Scientist: The target is 4a-hydroxytetrahydrobiopterin dehydratase from Alphaproteobacteria: MTQATECVPCSEGTGVLDQARIEEGLESLPGWEQRDNTIFKRYAFKGFAKATQMANLVAWHSDKMGHHADISFGWGYCEVVYTSHEAGGLTENDFLCAIRLEALLD

The starting design is an 87-residue minibinder: MRFTQNFNEDDPNFPERKRRYARAMEAQLLRLAARMGGDIELIIIMDGHDPETGEPVRTTETINIEYDPETGEVRRTSTVTRERRPR

Structure prediction before any mutation:
Amino acid sequence: MTQATECVPCSEGTGVLDQARIEEGLESLPGWEQRDNTIFKRYAFKGFAKATQMANLVAWHSDKMGHHADISFGWGYCEVVYTSHEAGGLTENDFLCAIRLEALLD
Amino acid sequence: MRFTQNFNEDDPNFPERKRRYARAMEAQLLRLAARMGGDIELIIIMDGHDPETGEPVRTTETINIEYDPETGEVRRTSTVTRERRPR
């Protein structure tokens, strides 16, 4: 469980989490999975309109958090992927963003 | 920040669907790039079949939305590639 309330700027290599910490973070994020140096969740929707609305929500959320997801979407789905590109791996920012996104969707 | 928007070219509604949703998304991302002061990559993937050969193909339009920190302006550039996709 993270204690952080704000995203923290990261430099390359700085703040990259080890595997044990990643697994701990995923325990609090049902439906999120690890893929290489990313965490992701694929949301299902009916049609294009709702998938596009989800992508727009994530865009706004990313801007507000100061840490951006990669978003892949199309008919019936939106997949949200977090990683810290500048750090070269997963950081606390990725988990904070995923946790806050889920809170918005509850 | 990267957005990948996926379309099925075999969908009979594809032309209108692509125009409607891709245009709206690009407009919103141009505004976002200006507001956040950063670059956005919008990738539009269009999967379909070559009308002459029947082979599965992927057309990818990559739209780079680049923020210029010296002027505050946003510049749009794009490239299109077409390739055979795996079956």

How does it sit on the target?

Colleague: All structures and binding outcomes here come from computer predictions, not measurements. The binder's first strand pairs with a target strand, with R2, T4 and N6 making backbone hydrogen bonds to target I71 and F73. Its first helix runs from target F48 and W75, past N56, to A59 and D63. Each mutant is compared with the parent sequence, meaning the best design so far.

Scientist: What does L32V do in the binder's helix?

Colleague: Predicted binding is reduced. Leucine rests against target A59 and D63, whereas the mutant has no reliable placement. Valine is shorter and less suited to helices, and either could matter.

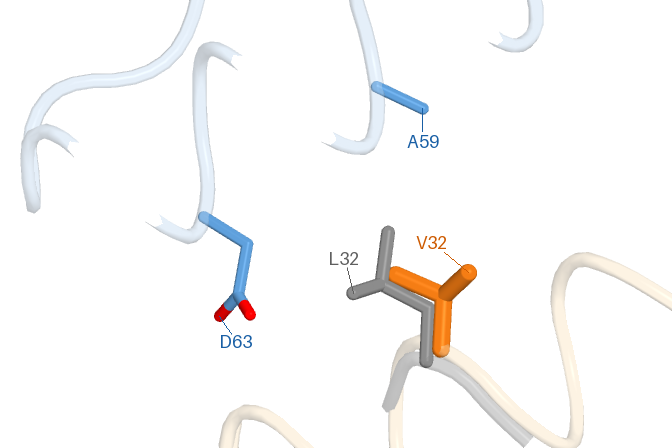
L32V laid onto the earlier pose near target A59 and D63, with the old side chain gray, the new one orange and target residues blue. The close-ups each come from a single predicted structure, whose polar contacts are dashed; the text counts only contacts that most of the models share.

Scientist: And T4E, in the pairing strand?

Colleague: It is predicted to be tolerated. Glutamate keeps the backbone bonds to target I71 and F73 and the contact with S72. It adds a hydrogen bond to that serine without evident benefit, so T4 stays.

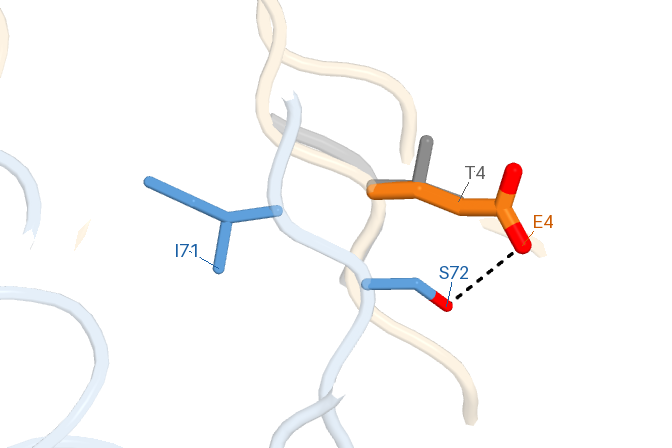
T4E beside target I71 and S72.

Scientist: What about Y21V in the helix?

Colleague: Predicted binding is essentially unchanged. Tyrosine touches target F48 and A49, valine only F48. Binder N13 gains contact with target W75, while binder F3 and R17 lose target F73 and F48, respectively. The parent sequence keeps Y21.

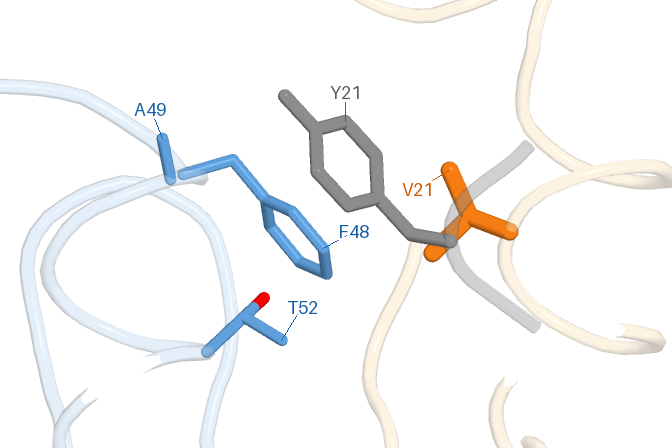
Y21V with target F48, A49 and T52.

Scientist: How does Q5H fare in the strand?

Colleague: It ranks lower. Glutamine lies against target F73, and a rigid histidine ring may fit there less easily, but the mutant's position is too uncertain to tell.

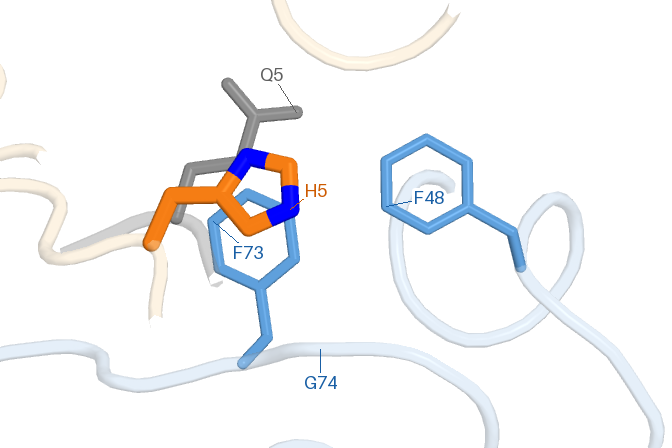
Q5H near target F48, F73 and G74.

Scientist: Back at binder position 4, what does T4L do?

Colleague: Predicted affinity is far lower. Threonine's pairing with target I71 and F73 gives way to a complex with no dependable arrangement. Since glutamate is tolerated, this spot beside target S72 may prefer a polar side chain.

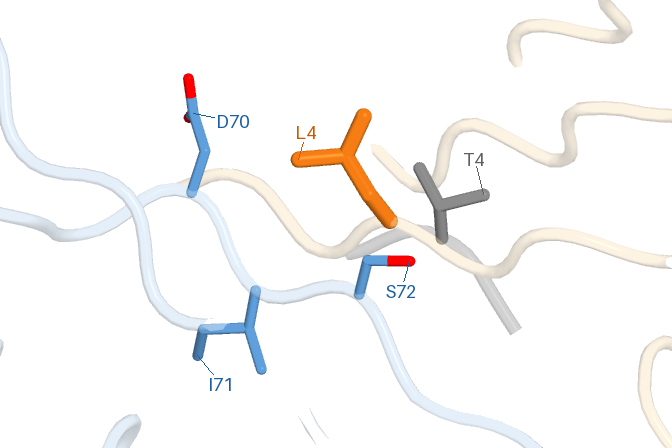
T4L alongside target D70, I71 and S72.

Scientist: And its neighbor, with F3I?

Colleague: Predicted binding is greatly improved, and this becomes the parent sequence. Phenylalanine contacts target A59, I71 and F73; isoleucine keeps the latter two, and binder L32 now reaches target W60. Isoleucine is hydrophobic and favors strands, and its smaller size may let the helix settle more snugly.

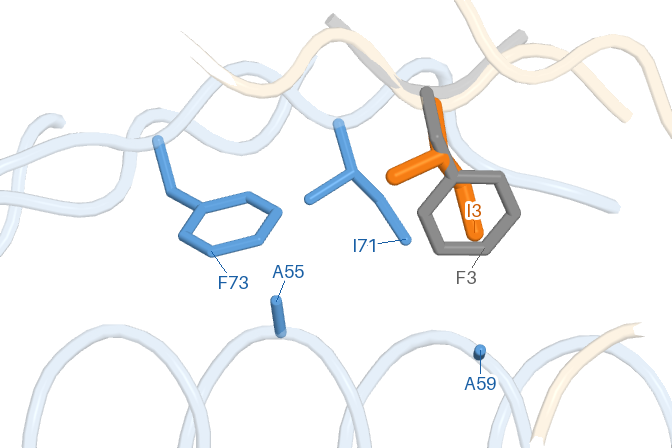
F3I among target A55, A59, I71 and F73.

Scientist: What happens with R2M in the same strand?

Colleague: That mutant ranks lower. The backbone bond to target I71 persists, and methionine adds contact with target D70. Losing a positive charge near that aspartate could be the cost, although arginine shows no salt bridge to it.

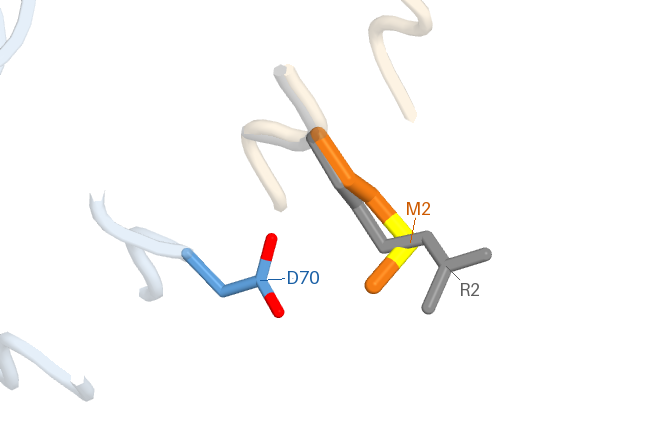
R2M next to target D70.

Scientist: How about R35A, farther along the helix?

Colleague: The replacement is predicted to be tolerated. Alanine still touches target W60 but gives up arginine's salt bridge to target D63, suggesting that the bridge contributes little. With no gain, R35 remains.

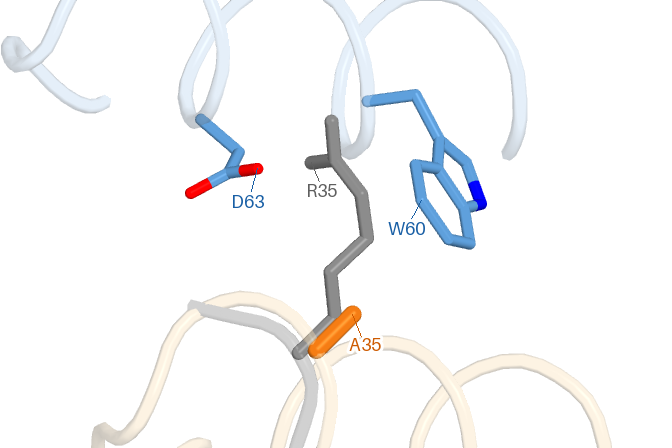
R35A with target W60 and D63.

Scientist: And R17Y, toward the helix's other end?

Colleague: Predicted affinity is higher, so Y17 joins I3 in the parent sequence. Tyrosine meets target F48 and W75, as arginine does. In addition, binder D11 and P12 now lean on W75, and binder M25 reaches target A55. The ring may suit this aromatic patch and help seat the nearby loop.

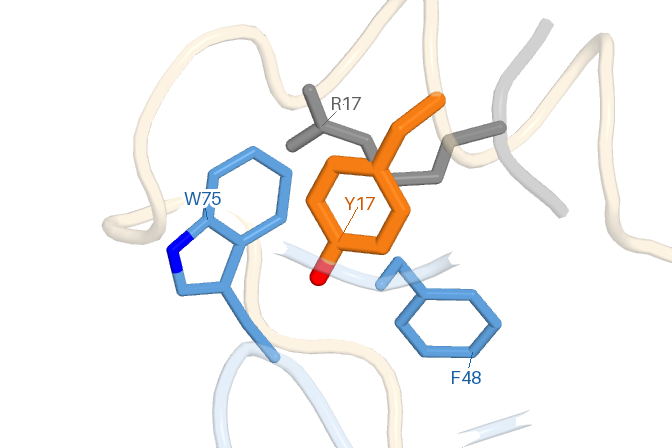
R17Y beside target F48 and W75.

Scientist: One helical turn along, what does Y21M do?

Colleague: It is predicted to be damaging. Methionine retains target F48 but trades A49 for T52, and binder M25 loses target A55. Valine is tolerated in the starting design, so shifted packing seems a likelier cause than loss of the ring alone.

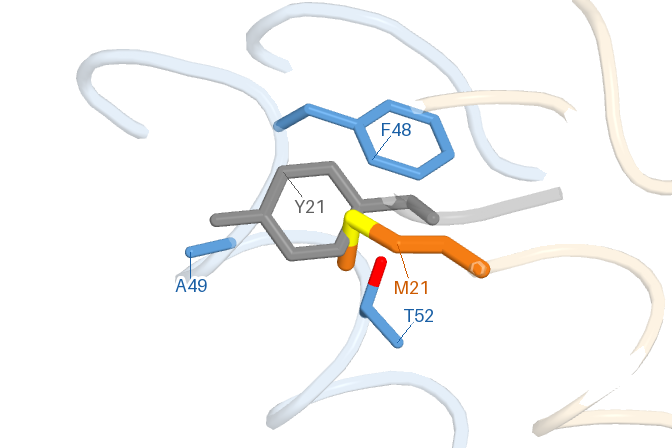
Y21M near target F48, A49 and T52.

Scientist: What about I3R in the strand?

Colleague: Predicted binding is sharply reduced, and no trustworthy binding arrangement emerges. Isoleucine nestles against target I71 and F73, so arginine would probably bury a charge among hydrophobic groups.

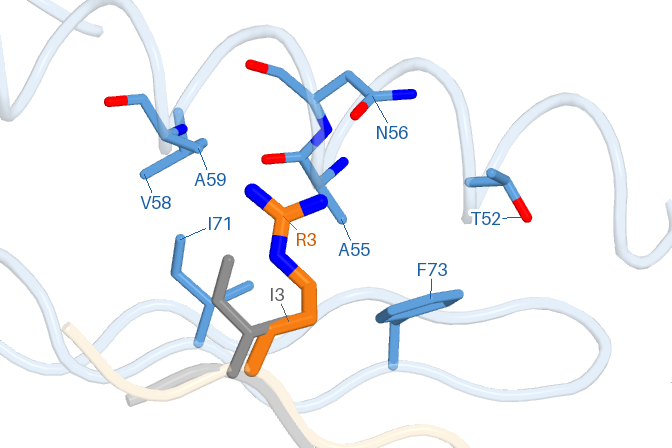
I3R laid onto the earlier pose, with target T52, A55, N56, V58, A59, I71 and F73.

Scientist: And N13G, in the binder's loop?

Colleague: It ranks higher and is carried forward. Both asparagine and glycine only graze target W75, so contacts don't explain the gain. Glycine allows backbone angles that other residues find difficult, which might relax the loop.

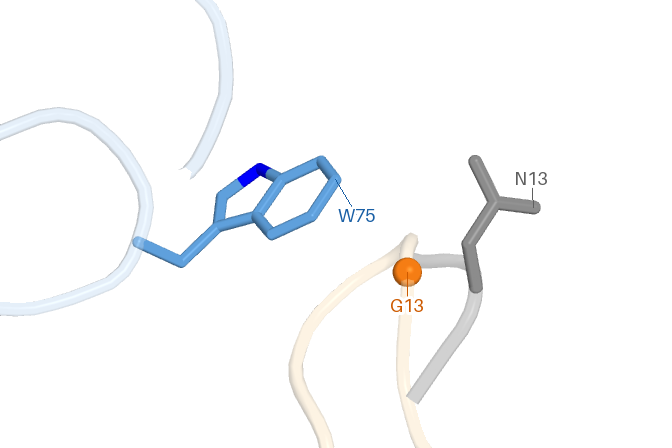
N13G near target W75.

Scientist: What does M25R do in the middle of the helix?

Colleague: Predicted affinity is lower. Methionine spreads across target T52, A55, N56 and F73. Arginine keeps F73 and hydrogen-bonds to N56 but loses the other two, while binder L32 leaves target A59. The polar bond apparently cannot make up for the lost packing.

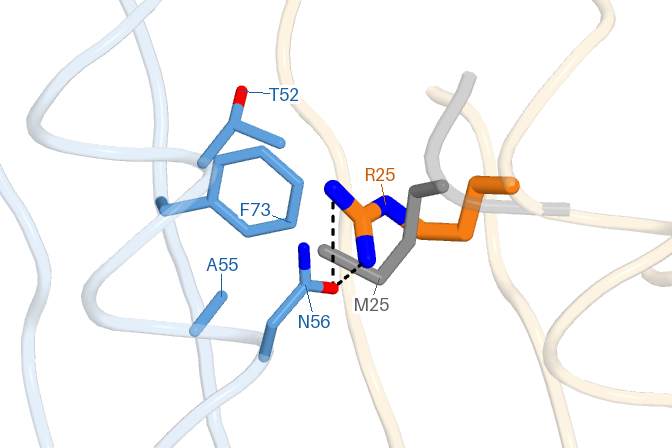
M25R among target T52, A55, N56 and F73.

Scientist: How does Y21R compare with the parent sequence?

Colleague: It ranks lower. Arginine keeps target F48 and swaps the A49 contact for a hydrogen bond to T52. Meanwhile binder Y17 loses target F48 and W75, and binder M25 loses T52. As with methionine here, reaching toward T52 seems to unsettle the neighbors.

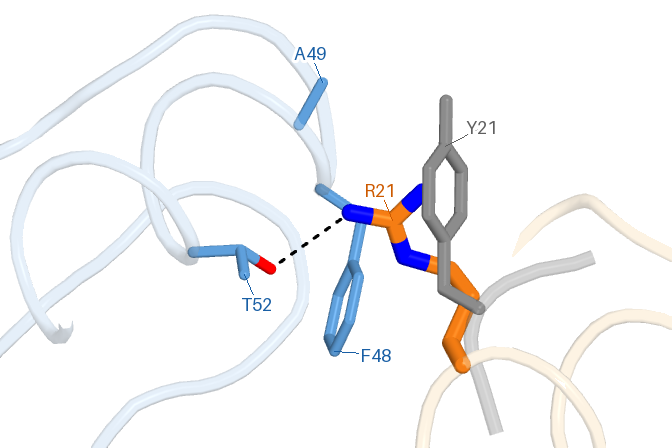
Y21R with target F48, A49 and T52.

Scientist: And F7R, in the first strand?

Colleague: That is predicted to be severely damaging. Phenylalanine sits against target F48, whereas arginine finds no lasting partner on the target, and binder M25 loses target T52. The ring-to-ring contact probably anchors this end of the strand.

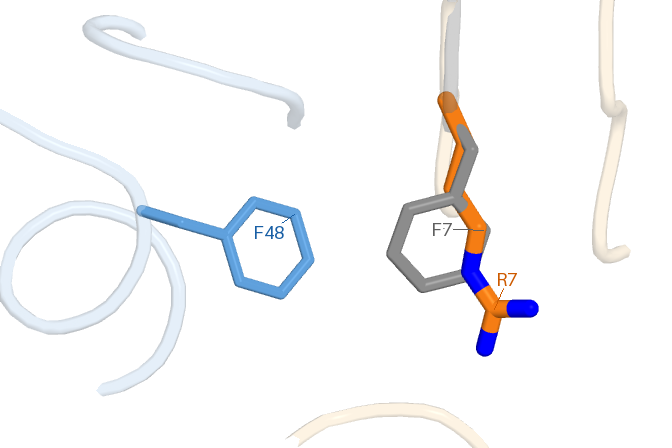
F7R beside target F48.

Scientist: What if Y17R restores the helix's starting arginine?

Colleague: Predicted binding is reduced. Tyrosine's contacts with target F48 and W75 disappear, and arginine makes no consistent ones. Binder Y21 also loses target A49, and binder M25 loses target T52 and A55. This supports the idea that Y17 helps position the helix.

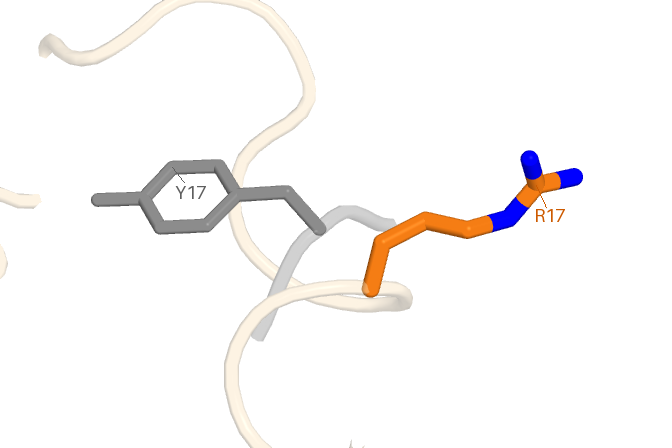
Y17R with the old binder laid onto the new pose and no target residue close enough to be drawn.

Scientist: And Y17W at the same position?

Colleague: Predicted affinity is lower. Tryptophan holds target F48 but not W75, and binder M25 loses target T52. Being aromatic seems insufficient; tyrosine's size or hydroxyl group may be what lets it span both target rings.

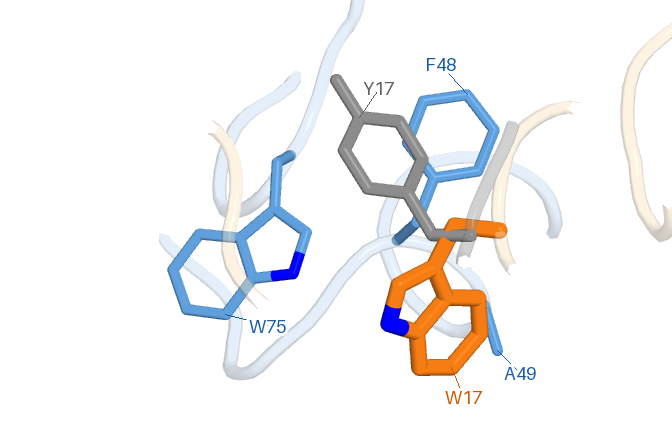
Y17W near target F48, A49 and W75.

Scientist: What does Y21F do?

Colleague: Predicted binding is about unchanged. Phenylalanine covers target F48 and A49 just as tyrosine does, so the hydroxyl looks dispensable. Y21 is retained.

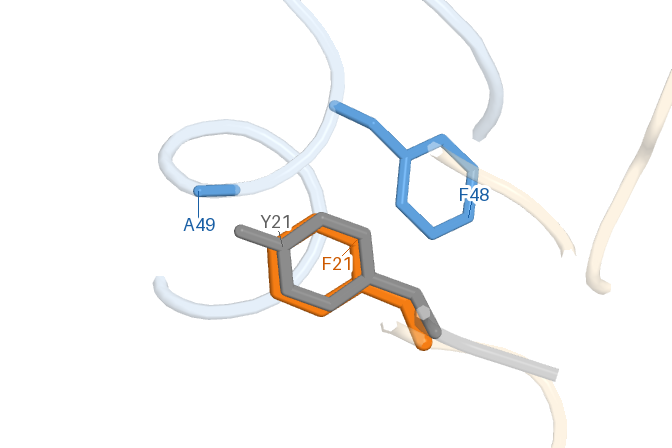
Y21F alongside target F48 and A49.

Scientist: Which design ranks highest overall?

Colleague: The one combining F3I, R17Y and N13G, which ranks far higher than the start and has a confidently predicted interface: MRITQNFNEDDPGFPEYKRRYARAMEAQLLRLAARMGGDIELIIIMDGHDPETGEPVRTTETINIEYDPETGEVRRTSTVTRERRPR

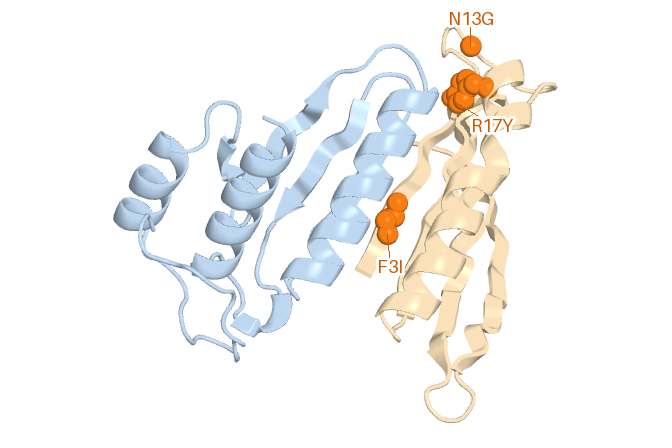
The whole final complex, with the target pale blue, the binder pale orange and the side chains that differ from the start as orange spheres.

Scientist: So what does this target want from a binder?

Colleague: The predictions favor a strand paired with target I71 and F73, with binder N6 also hydrogen-bonding to target S72 and Y77. Along that strand they prefer compact, hydrophobic isoleucine at 3, a polar residue at 4 and phenylalanine at 7, with arginine over methionine at 2 and glutamine over histidine at 5. Glycine is favored at 13 in the following loop.

On the binder's helix, they favor tyrosine at 17 against target F48 and W75, methionine at 25 across target T52, A55, N56 and F73, and leucine at 32 against target A59, W60 and D63. Position 21 accepts tyrosine or phenylalanine, and valine at least in the starting design, while the salt bridge from 35 appears optional.

Above all, the predictions argue against arginine at 3 or 7 and leucine at 4. They also disfavor arginine at 17, 21 or 25, tryptophan at 17, methionine at 21 and valine at 32. On this surface, well-fitted hydrophobic packing appears to count for more than an extra side-chain hydrogen bond.